Engineer: The target is an ABM domain-containing protein from Pseudomonadota, and the binder is a nanobody.

Target sequence: MTAMNVVHMRVKPGKEDDYVRLHQEMDIRSMPGGRNFWLIRSGERSFVVVGEWDSLEAMANARPAMVANLDKLRPLLEDLGGGRGLTEPWSGEVSLHVKP

Starting nanobody: EVQLLESGGGLVQPGGSLRLSCAASGRTFIIIYMGWFRQAPGKGREFVATISLINGATYYGDSVKGRFTISRDNSKNTAYLQMNSLRAEDTAVYYCAAAPVIALDIDSERQYYYWGQGTQVTVSS

Predicted structure:
């Protein structure tokens, strides 16, 4: 069953272009079970990553690769505060997909 | 919702062992990680250990690595924390916690949505 993750991050002032460039350089095709990947810019320094996966298990197995990619981004990221750290994630299986 | 039922705390001598249990009930299919945080008097919560219910991957805080082992039994929706070589600094309230997300900051308490009531572990001569 299709699974998705959504990760909010906030970038340090002046690091926005570097952040986007690092994402462009990432080889997401090396993650088994990954389908599509989107980077949404939701504000000047606010970004949301959306990943689509074959299954929740594929996503869970990809965590080490996702963390390795995040490690490249950490120097560009601002702590979100309130105990959240550098990332605020959501994930799960898709319960409803409405197609045009 | 998810409810977490903790057990296994108590008083133990230095060098001793304890095993904590945490059983999940309710909407357990949403849980991705189960683990423990602990809180000593006058301190904030400290990440102890967590395990993926999806693929069994385990993660440990630096202060417990090599002494504590986290495990799971998915048929019972239960996680276990085996605590060996206990020290006085391990004295704390241990809180079971569950996360419904693939947490990238695995030691961030805010990524754990469900919490047990806590169980006291005291390591004392």

Analyst: All structures and effects on binding here come from computation, not from experiment.

Engineer: Numbering sequentially along each chain, what does p.Ile106Arg do in the nanobody's CDR3?

Analyst: It is expected to reduce affinity sharply, so the starting design remains the baseline. Ile106 rests against the target's Arg63, whereas the mutant has no reliable predicted binding arrangement. Placing a positive charge beside another arginine is a plausible cause.

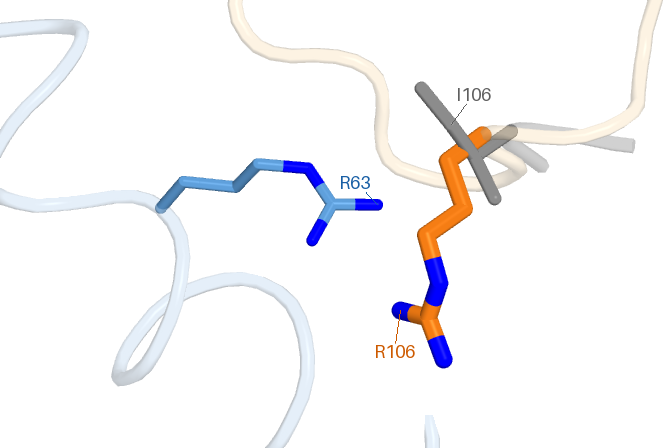
The binder's p.Ile106Arg is shown by Arg63, with the old side chain gray, the new one orange and target residues blue. In every panel, a dashed line is a polar contact in that particular model; only those that persist from model to model count as bonds in the text.

Engineer: What about p.Tyr59Trp, in CDR2?

Analyst: Affinity is expected to fall, and Tyr59 stays. Tyrosine both touches the target's Arg63 and hydrogen-bonds to it, while tryptophan only touches it. The binder's Ile106 also loses Arg63, and its Asp105 loses a bond to the target's Thr87 backbone, so the larger ring may disturb the wider fit.

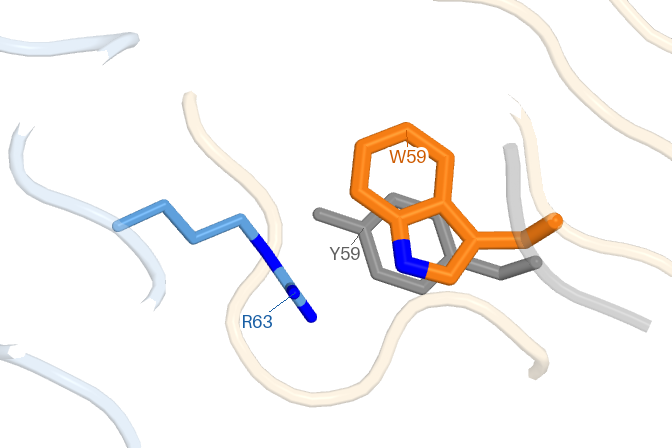
The binder's p.Tyr59Trp is shown with target Arg63.

Engineer: How does p.Ile102Ser fare in CDR3?

Analyst: This mutation is expected to reduce affinity and is dropped. Ile102 lies against Met59, Ala60 and Arg63 on a target helix. Serine keeps the backbone hydrogen bond to the target's Ser91 but loses that packing, which suggests the spot needs nonpolar bulk.

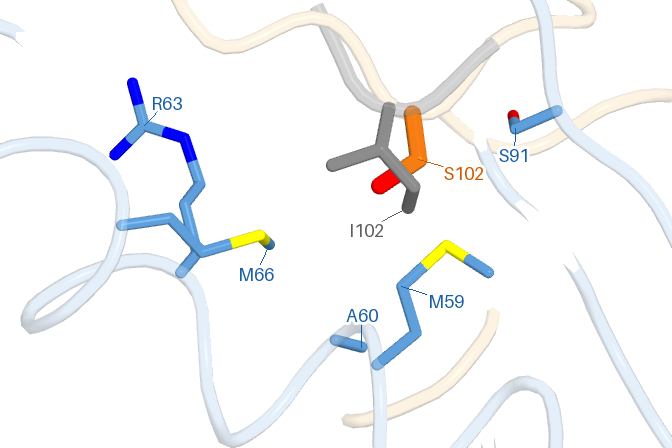
The binder's p.Ile102Ser is shown with target Met59, Ala60, Arg63, Met66 and Ser91.

Engineer: And next door, p.Val101His?

Analyst: It is expected to enhance affinity and becomes the baseline. Like valine, histidine sits against Pro89 and Trp90 on a target strand, but its polar ring also hydrogen-bonds to the Ser91 backbone. That seems to outweigh losses elsewhere: the binder's Ile102 leaves target Arg63, Leu104 leaves target Val7, and Asp105 loses its bond to the target's Thr87 backbone.

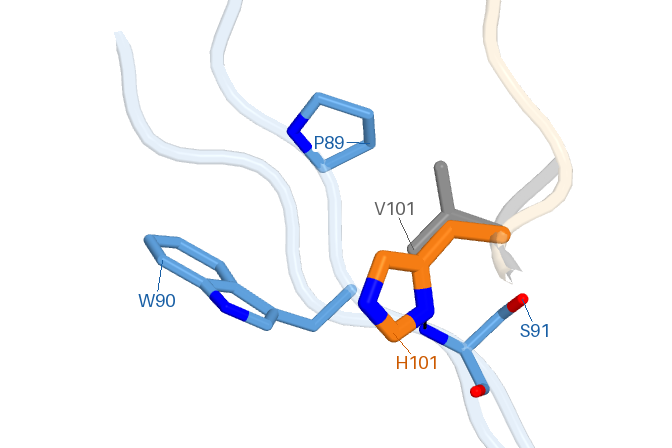
The binder's p.Val101His is shown with target Pro89, Trp90 and Ser91.

Engineer: What happens when p.Ala103Ser and p.Ser108Lys come together in CDR3?

Analyst: An affinity gain is expected, and both join the baseline. Position 103 holds the target's Arg63 through its backbone either way. Ser108 only grazes the target's Gly83, while the longer lysine lies along Arg84 and Gly85 in the same loop.

Nearby, the binder's Asp105, Arg110 and Gln111 gain hydrogen bonds to the target backbone at Thr87, Gly83 and Arg84, respectively. Its Tyr59 loses the bond to target Arg63, and Asp105 loses a salt bridge to target Arg74. A better fit along the loop may explain the gain, but this trial cannot credit either mutation alone.

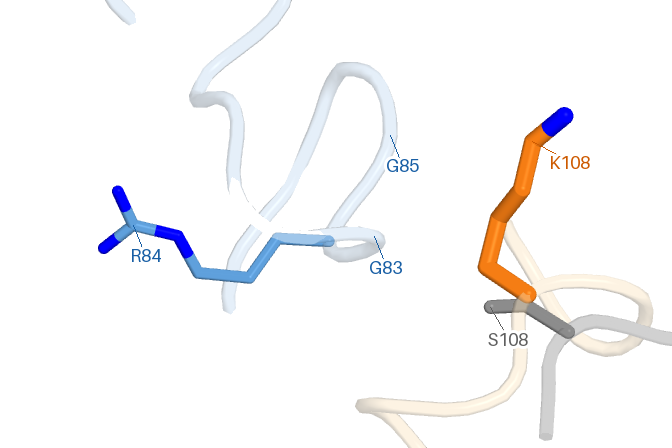
The binder's p.Ser108Lys is shown with target Gly83, Arg84 and Gly85.

Engineer: What does p.Ile102Phe do?

Analyst: Expected affinity is about the same, so isoleucine stays. In this baseline it contacts the target's Leu56, Met59 and Ala60. Phenylalanine trades Leu56 for Arg63 and Met66 and keeps the backbone bond to Ser91. The helix apparently accepts either nonpolar shape.

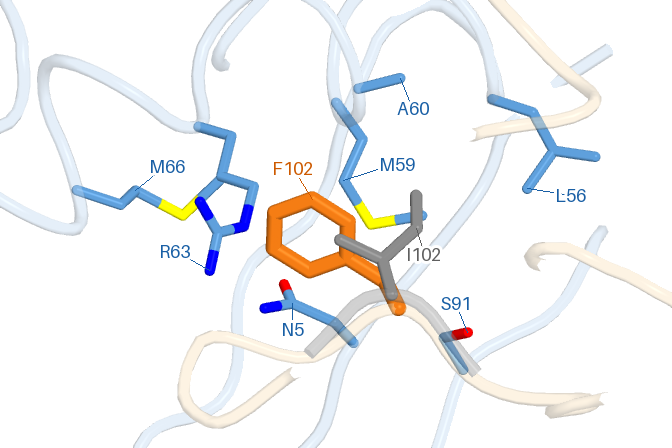
The binder's p.Ile102Phe is shown with target residues including Leu56, Met59, Ala60, Arg63 and Met66.

Engineer: How about p.Gln111Ser, further along CDR3?

Analyst: A large drop in affinity is expected, so Gln111 is retained. Glutamine's amide hydrogen-bonds to the target backbone at Arg84 and Thr87, and the residue leans on Pro89. Serine, probably too short, makes no lasting contact. The binder's Lys108 also loses target Arg84, and Arg110 loses its backbone bond to target Gly83. Tyr59 regains its bond to target Arg63, evidently without compensating.

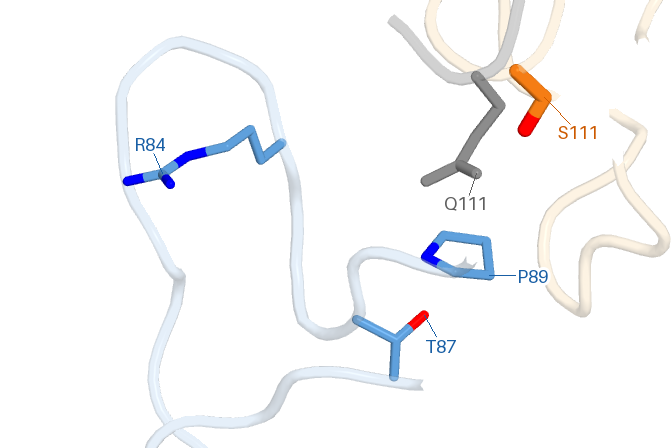
The binder's p.Gln111Ser is shown with target Arg84, Thr87 and Pro89.

Engineer: What comes of pairing p.Leu104Ile with p.Arg110Tyr in CDR3?

Analyst: Together they are expected to reduce affinity, and neither is kept. Isoleucine preserves leucine's backbone bond to the target's Arg63 and its contacts with Met66 and Leu70, adding Val67. Tyrosine still lies against the target's Gly83 and Arg84 but lacks arginine's hydrogen bonds to Gly82 and Gly83.

The binder's Asp105 also loses its bonds to the target backbone at Leu86 and Thr87, as does Asn55 at Ala60. These lost bonds may explain the decline, though either mutation could be responsible.

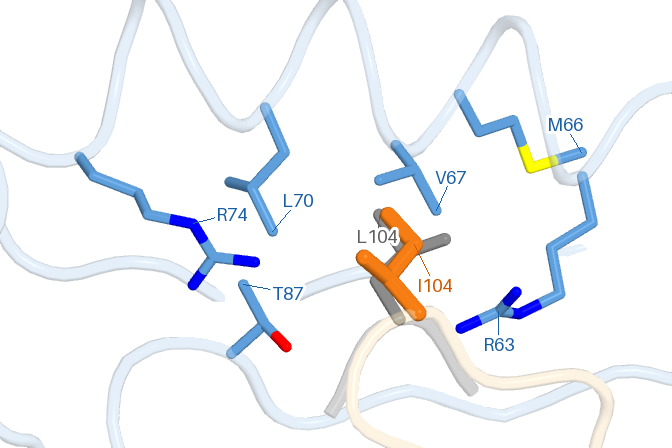
The binder's p.Leu104Ile is shown with target residues including Arg63, Met66, Val67 and Leu70.

Engineer: And p.Arg110Asp by itself?

Analyst: Lower affinity is expected, leaving the baseline unchanged. Aspartate still touches the target's Gly83 and Arg84, but both the bond to Gly82 and the backbone-to-backbone bond with Gly83 disappear. A negative charge near Arg84 might look attractive, yet no salt bridge appears.

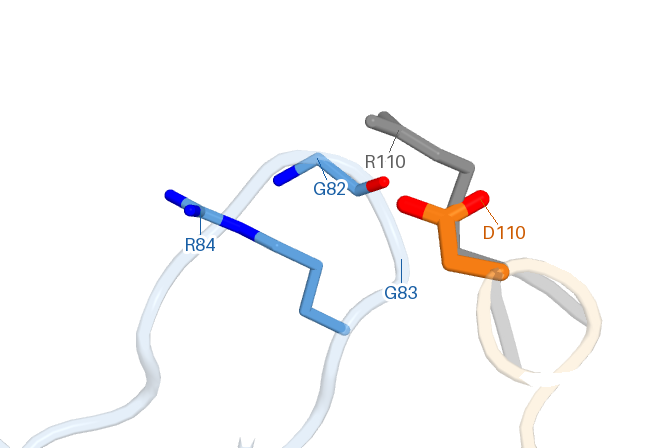
The binder's p.Arg110Asp is shown with target Gly82, Gly83 and Arg84.

Engineer: What about p.Tyr113Phe, near the end of CDR3?

Analyst: Removing that hydroxyl is expected to reduce affinity, so tyrosine stays. Tyr113 only brushes the target's Trp90, and phenylalanine has no persistent contact. So small a difference doesn't really explain the result.

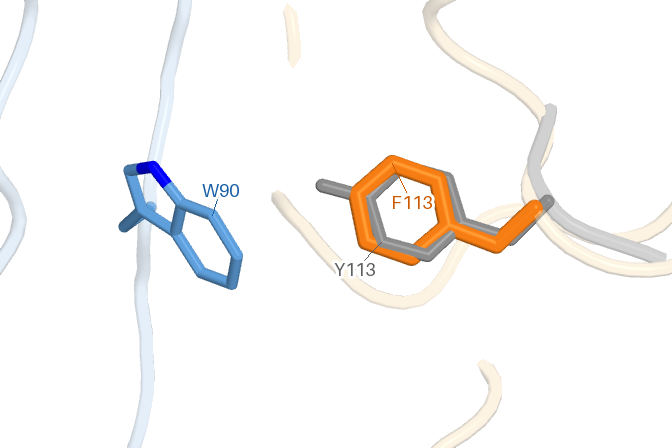
The binder's p.Tyr113Phe is shown with target Trp90.

Engineer: How does p.Pro100Ala compare, early in CDR3?

Analyst: Expected affinity goes down, and the mutation is set aside. Both residues hardly reach the target's Ser91, so the contacts offer no explanation. Proline restricts the backbone and may help position the binder's His101 and Ile102.

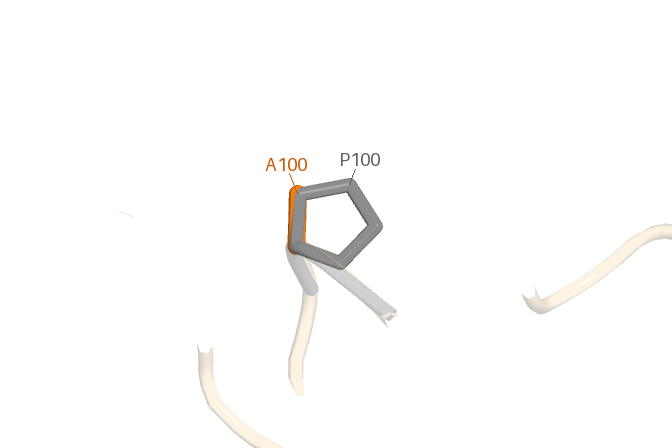
The binder's p.Pro100Ala is shown, with no target residue near enough to draw.

Engineer: What is the outcome of p.Ile102Leu?

Analyst: No real change in affinity is expected, and Ile102 remains. Leucine keeps the target's Met59 and Ala60 and the backbone bond to Ser91, exchanging Leu56 for Met66. As with phenylalanine, one nonpolar contact seems to substitute for another.

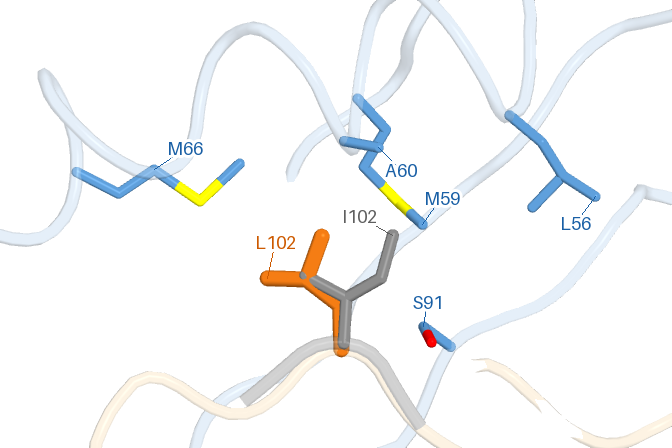
The binder's p.Ile102Leu is shown with target Leu56, Met59, Ala60, Met66 and Ser91.

Engineer: And p.Arg110Gly?

Analyst: This one is expected to enhance affinity and enters the baseline. Glycine gives up arginine's bond to the target's Gly82 and its packing against Gly83 and Arg84, while the binder's Gln111 loses contact with target Pro89. The backbone-to-backbone bond with Gly83 survives, unlike with aspartate or tyrosine.

That bond may matter more than the side chain, although the contacts don't explain an actual gain. Glycine might let the loops settle together, or remove repulsion from the target's Arg84.

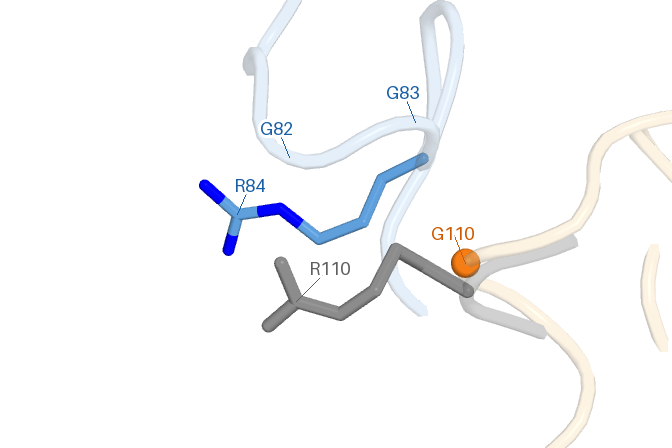
The binder's p.Arg110Gly is shown with target Gly82, Gly83 and Arg84.

Engineer: What do p.Leu53Gly in CDR2 and p.Asp105Glu in CDR3 do together?

Analyst: They are expected to leave affinity about level, and neither is adopted. Position 53 has no stable target contact either way. Glutamate keeps aspartate's hydrogen bonds to the target's Leu86 and Thr87, adds packing against Leu70, Gly85 and Leu86, and reaches Arg74 for a salt bridge. The binder's Gln111 also regains target Pro89. The extra contacts may be worth little, or glycine may offset them.

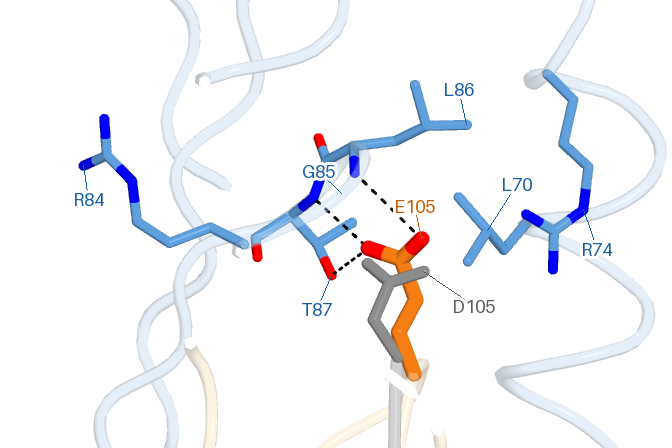
The binder's p.Asp105Glu is shown with target residues including Leu70, Arg74, Leu86 and Thr87.

Engineer: How does p.Lys108Asn turn out?

Analyst: It is expected to reduce affinity, so lysine stays. Asparagine replaces packing along the target's Arg84 and Gly85 with a hydrogen bond to the Arg84 backbone. Although the binder's Gln111 regains target Pro89, Asp105 loses its bonds to the target backbone at Leu86 and Thr87, and Gly110 loses Gly83. Lysine's long chain may support that whole network.

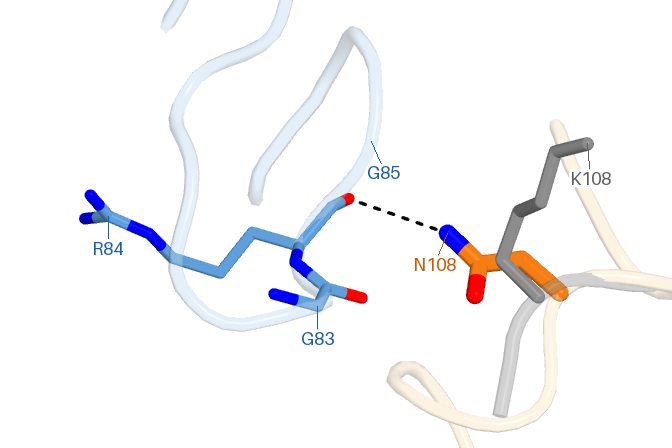
The binder's p.Lys108Asn is shown with target Gly83, Arg84 and Gly85.

Engineer: What about p.Pro100Thr with p.Ile102Tyr?

Analyst: A loss of affinity is expected, and both are discarded. Threonine, like proline, scarcely meets the target's Ser91. Tyrosine keeps Met59 and the backbone bond to Ser91, swaps Leu56 and Ala60 for Arg63 and Met66, and hydrogen-bonds to the Arg63 backbone. The binder's Asn55 now touches target Ala60 without bonding to it. Since replacing Pro100 alone was also unfavorable, tyrosine cannot be singled out.

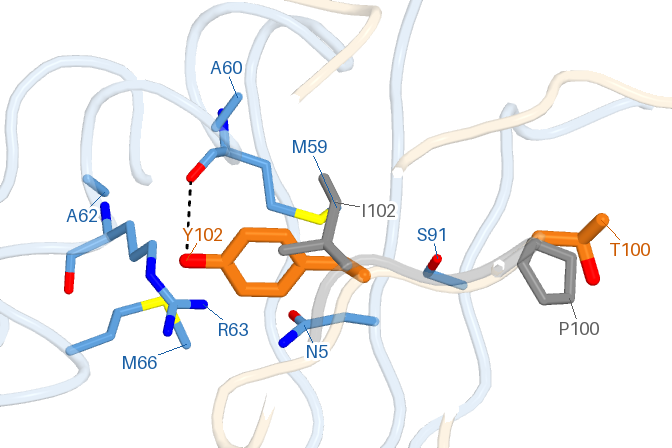
The binder's p.Pro100Thr and p.Ile102Tyr are shown with target residues including Met59, Arg63, Met66 and Ser91.

Engineer: What does p.Ile102Phe do now that the baseline has Gly110?

Analyst: Once again, expected affinity hardly moves, and isoleucine is kept. The ring makes the same trade of the target's Leu56 for Arg63 and Met66. The binder's Asn55 and Gln111 pick up packing against target Ala60 and Pro89, respectively, with no evident benefit.

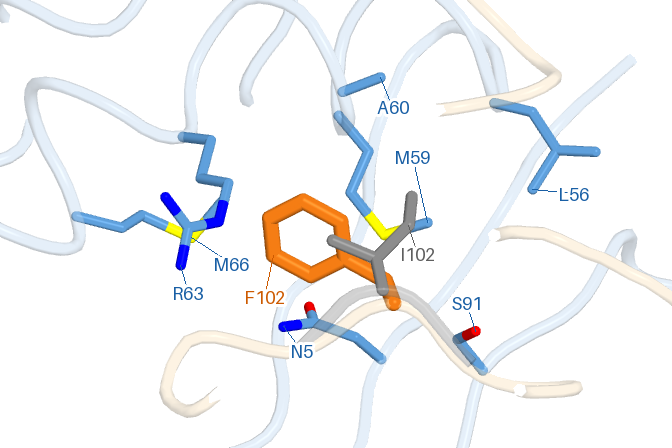
The binder's p.Ile102Phe is shown with target residues including Met59, Ala60, Arg63, Met66 and Ser91.

Engineer: And p.His101Arg combined with p.Lys108Asn?

Analyst: The pair is expected to reduce affinity greatly and is not carried forward. Arginine keeps the target's Trp90 but loses histidine's contact with Pro89 and bond to Ser91. Asparagine merely skims the target loop that lysine lay along, and the binder's Asp105 and Gly110 again lose their bonds to its backbone. Tyr59 and Gln111 recover a bond to target Arg63 and contact with target Pro89, respectively. The drop exceeds that of p.Lys108Asn alone, suggesting that arginine adds to the damage.

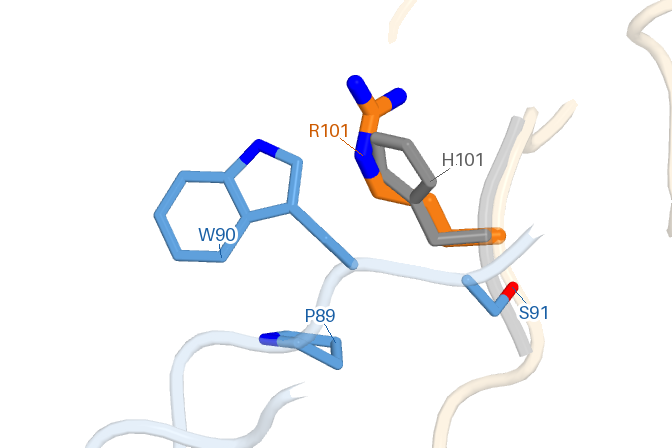
The binder's p.His101Arg is shown with target Pro89, Trp90 and Ser91.

Engineer: Which design is best overall?

Analyst: The one carrying p.Val101His, p.Ala103Ser, p.Ser108Lys and p.Arg110Gly. It has a confidently modelled interface and is expected to have much higher affinity than the start.

Final nanobody: EVQLLESGGGLVQPGGSLRLSCAASGRTFIIIYMGWFRQAPGKGREFVATISLINGATYYGDSVKGRFTISRDNSKNTAYLQMNSLRAEDTAVYYCAAAPHISLDIDKEGQYYYWGQGTQVTVSS

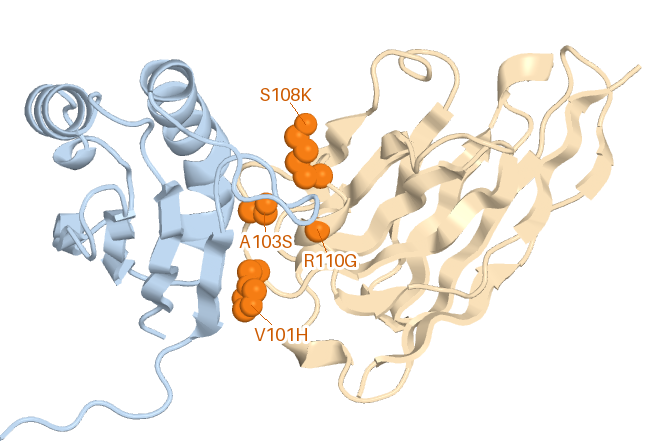
The final complex is shown with the target pale blue, the binder pale orange and side chains that differ from the start as orange spheres.

Engineer: So what does this target want from a binder?

Analyst: The predictions favor nonpolar packing on its helical surface and hydrogen bonds to the backbone of its loop and strand, mostly from CDR3. Against the helices, binder position 102 suits isoleucine, leucine or phenylalanine, alongside Leu104 and Ile106, while position 103 bonds through its backbone. CDR2 adds Ile54 packing, Asn55 hydrogen bonds and Tyr59 against target Arg63.

At the target's strand, the preference is for His101, which both packs and bonds. Along the target loop from Gly83 to Thr87, it is for an acidic residue at binder position 105, the long Lys108, a Gly110 that keeps its backbone bond, and Gln111 with its far-reaching amide.

Above all, the predictions argue against arginine at binder position 106, serine at 111, and Arg101 paired with Asn108. They also disfavor serine at 102, tryptophan at 59, asparagine at 108 and aspartate at 110, and they favor keeping Pro100 and Tyr113, even though those hardly touch the target.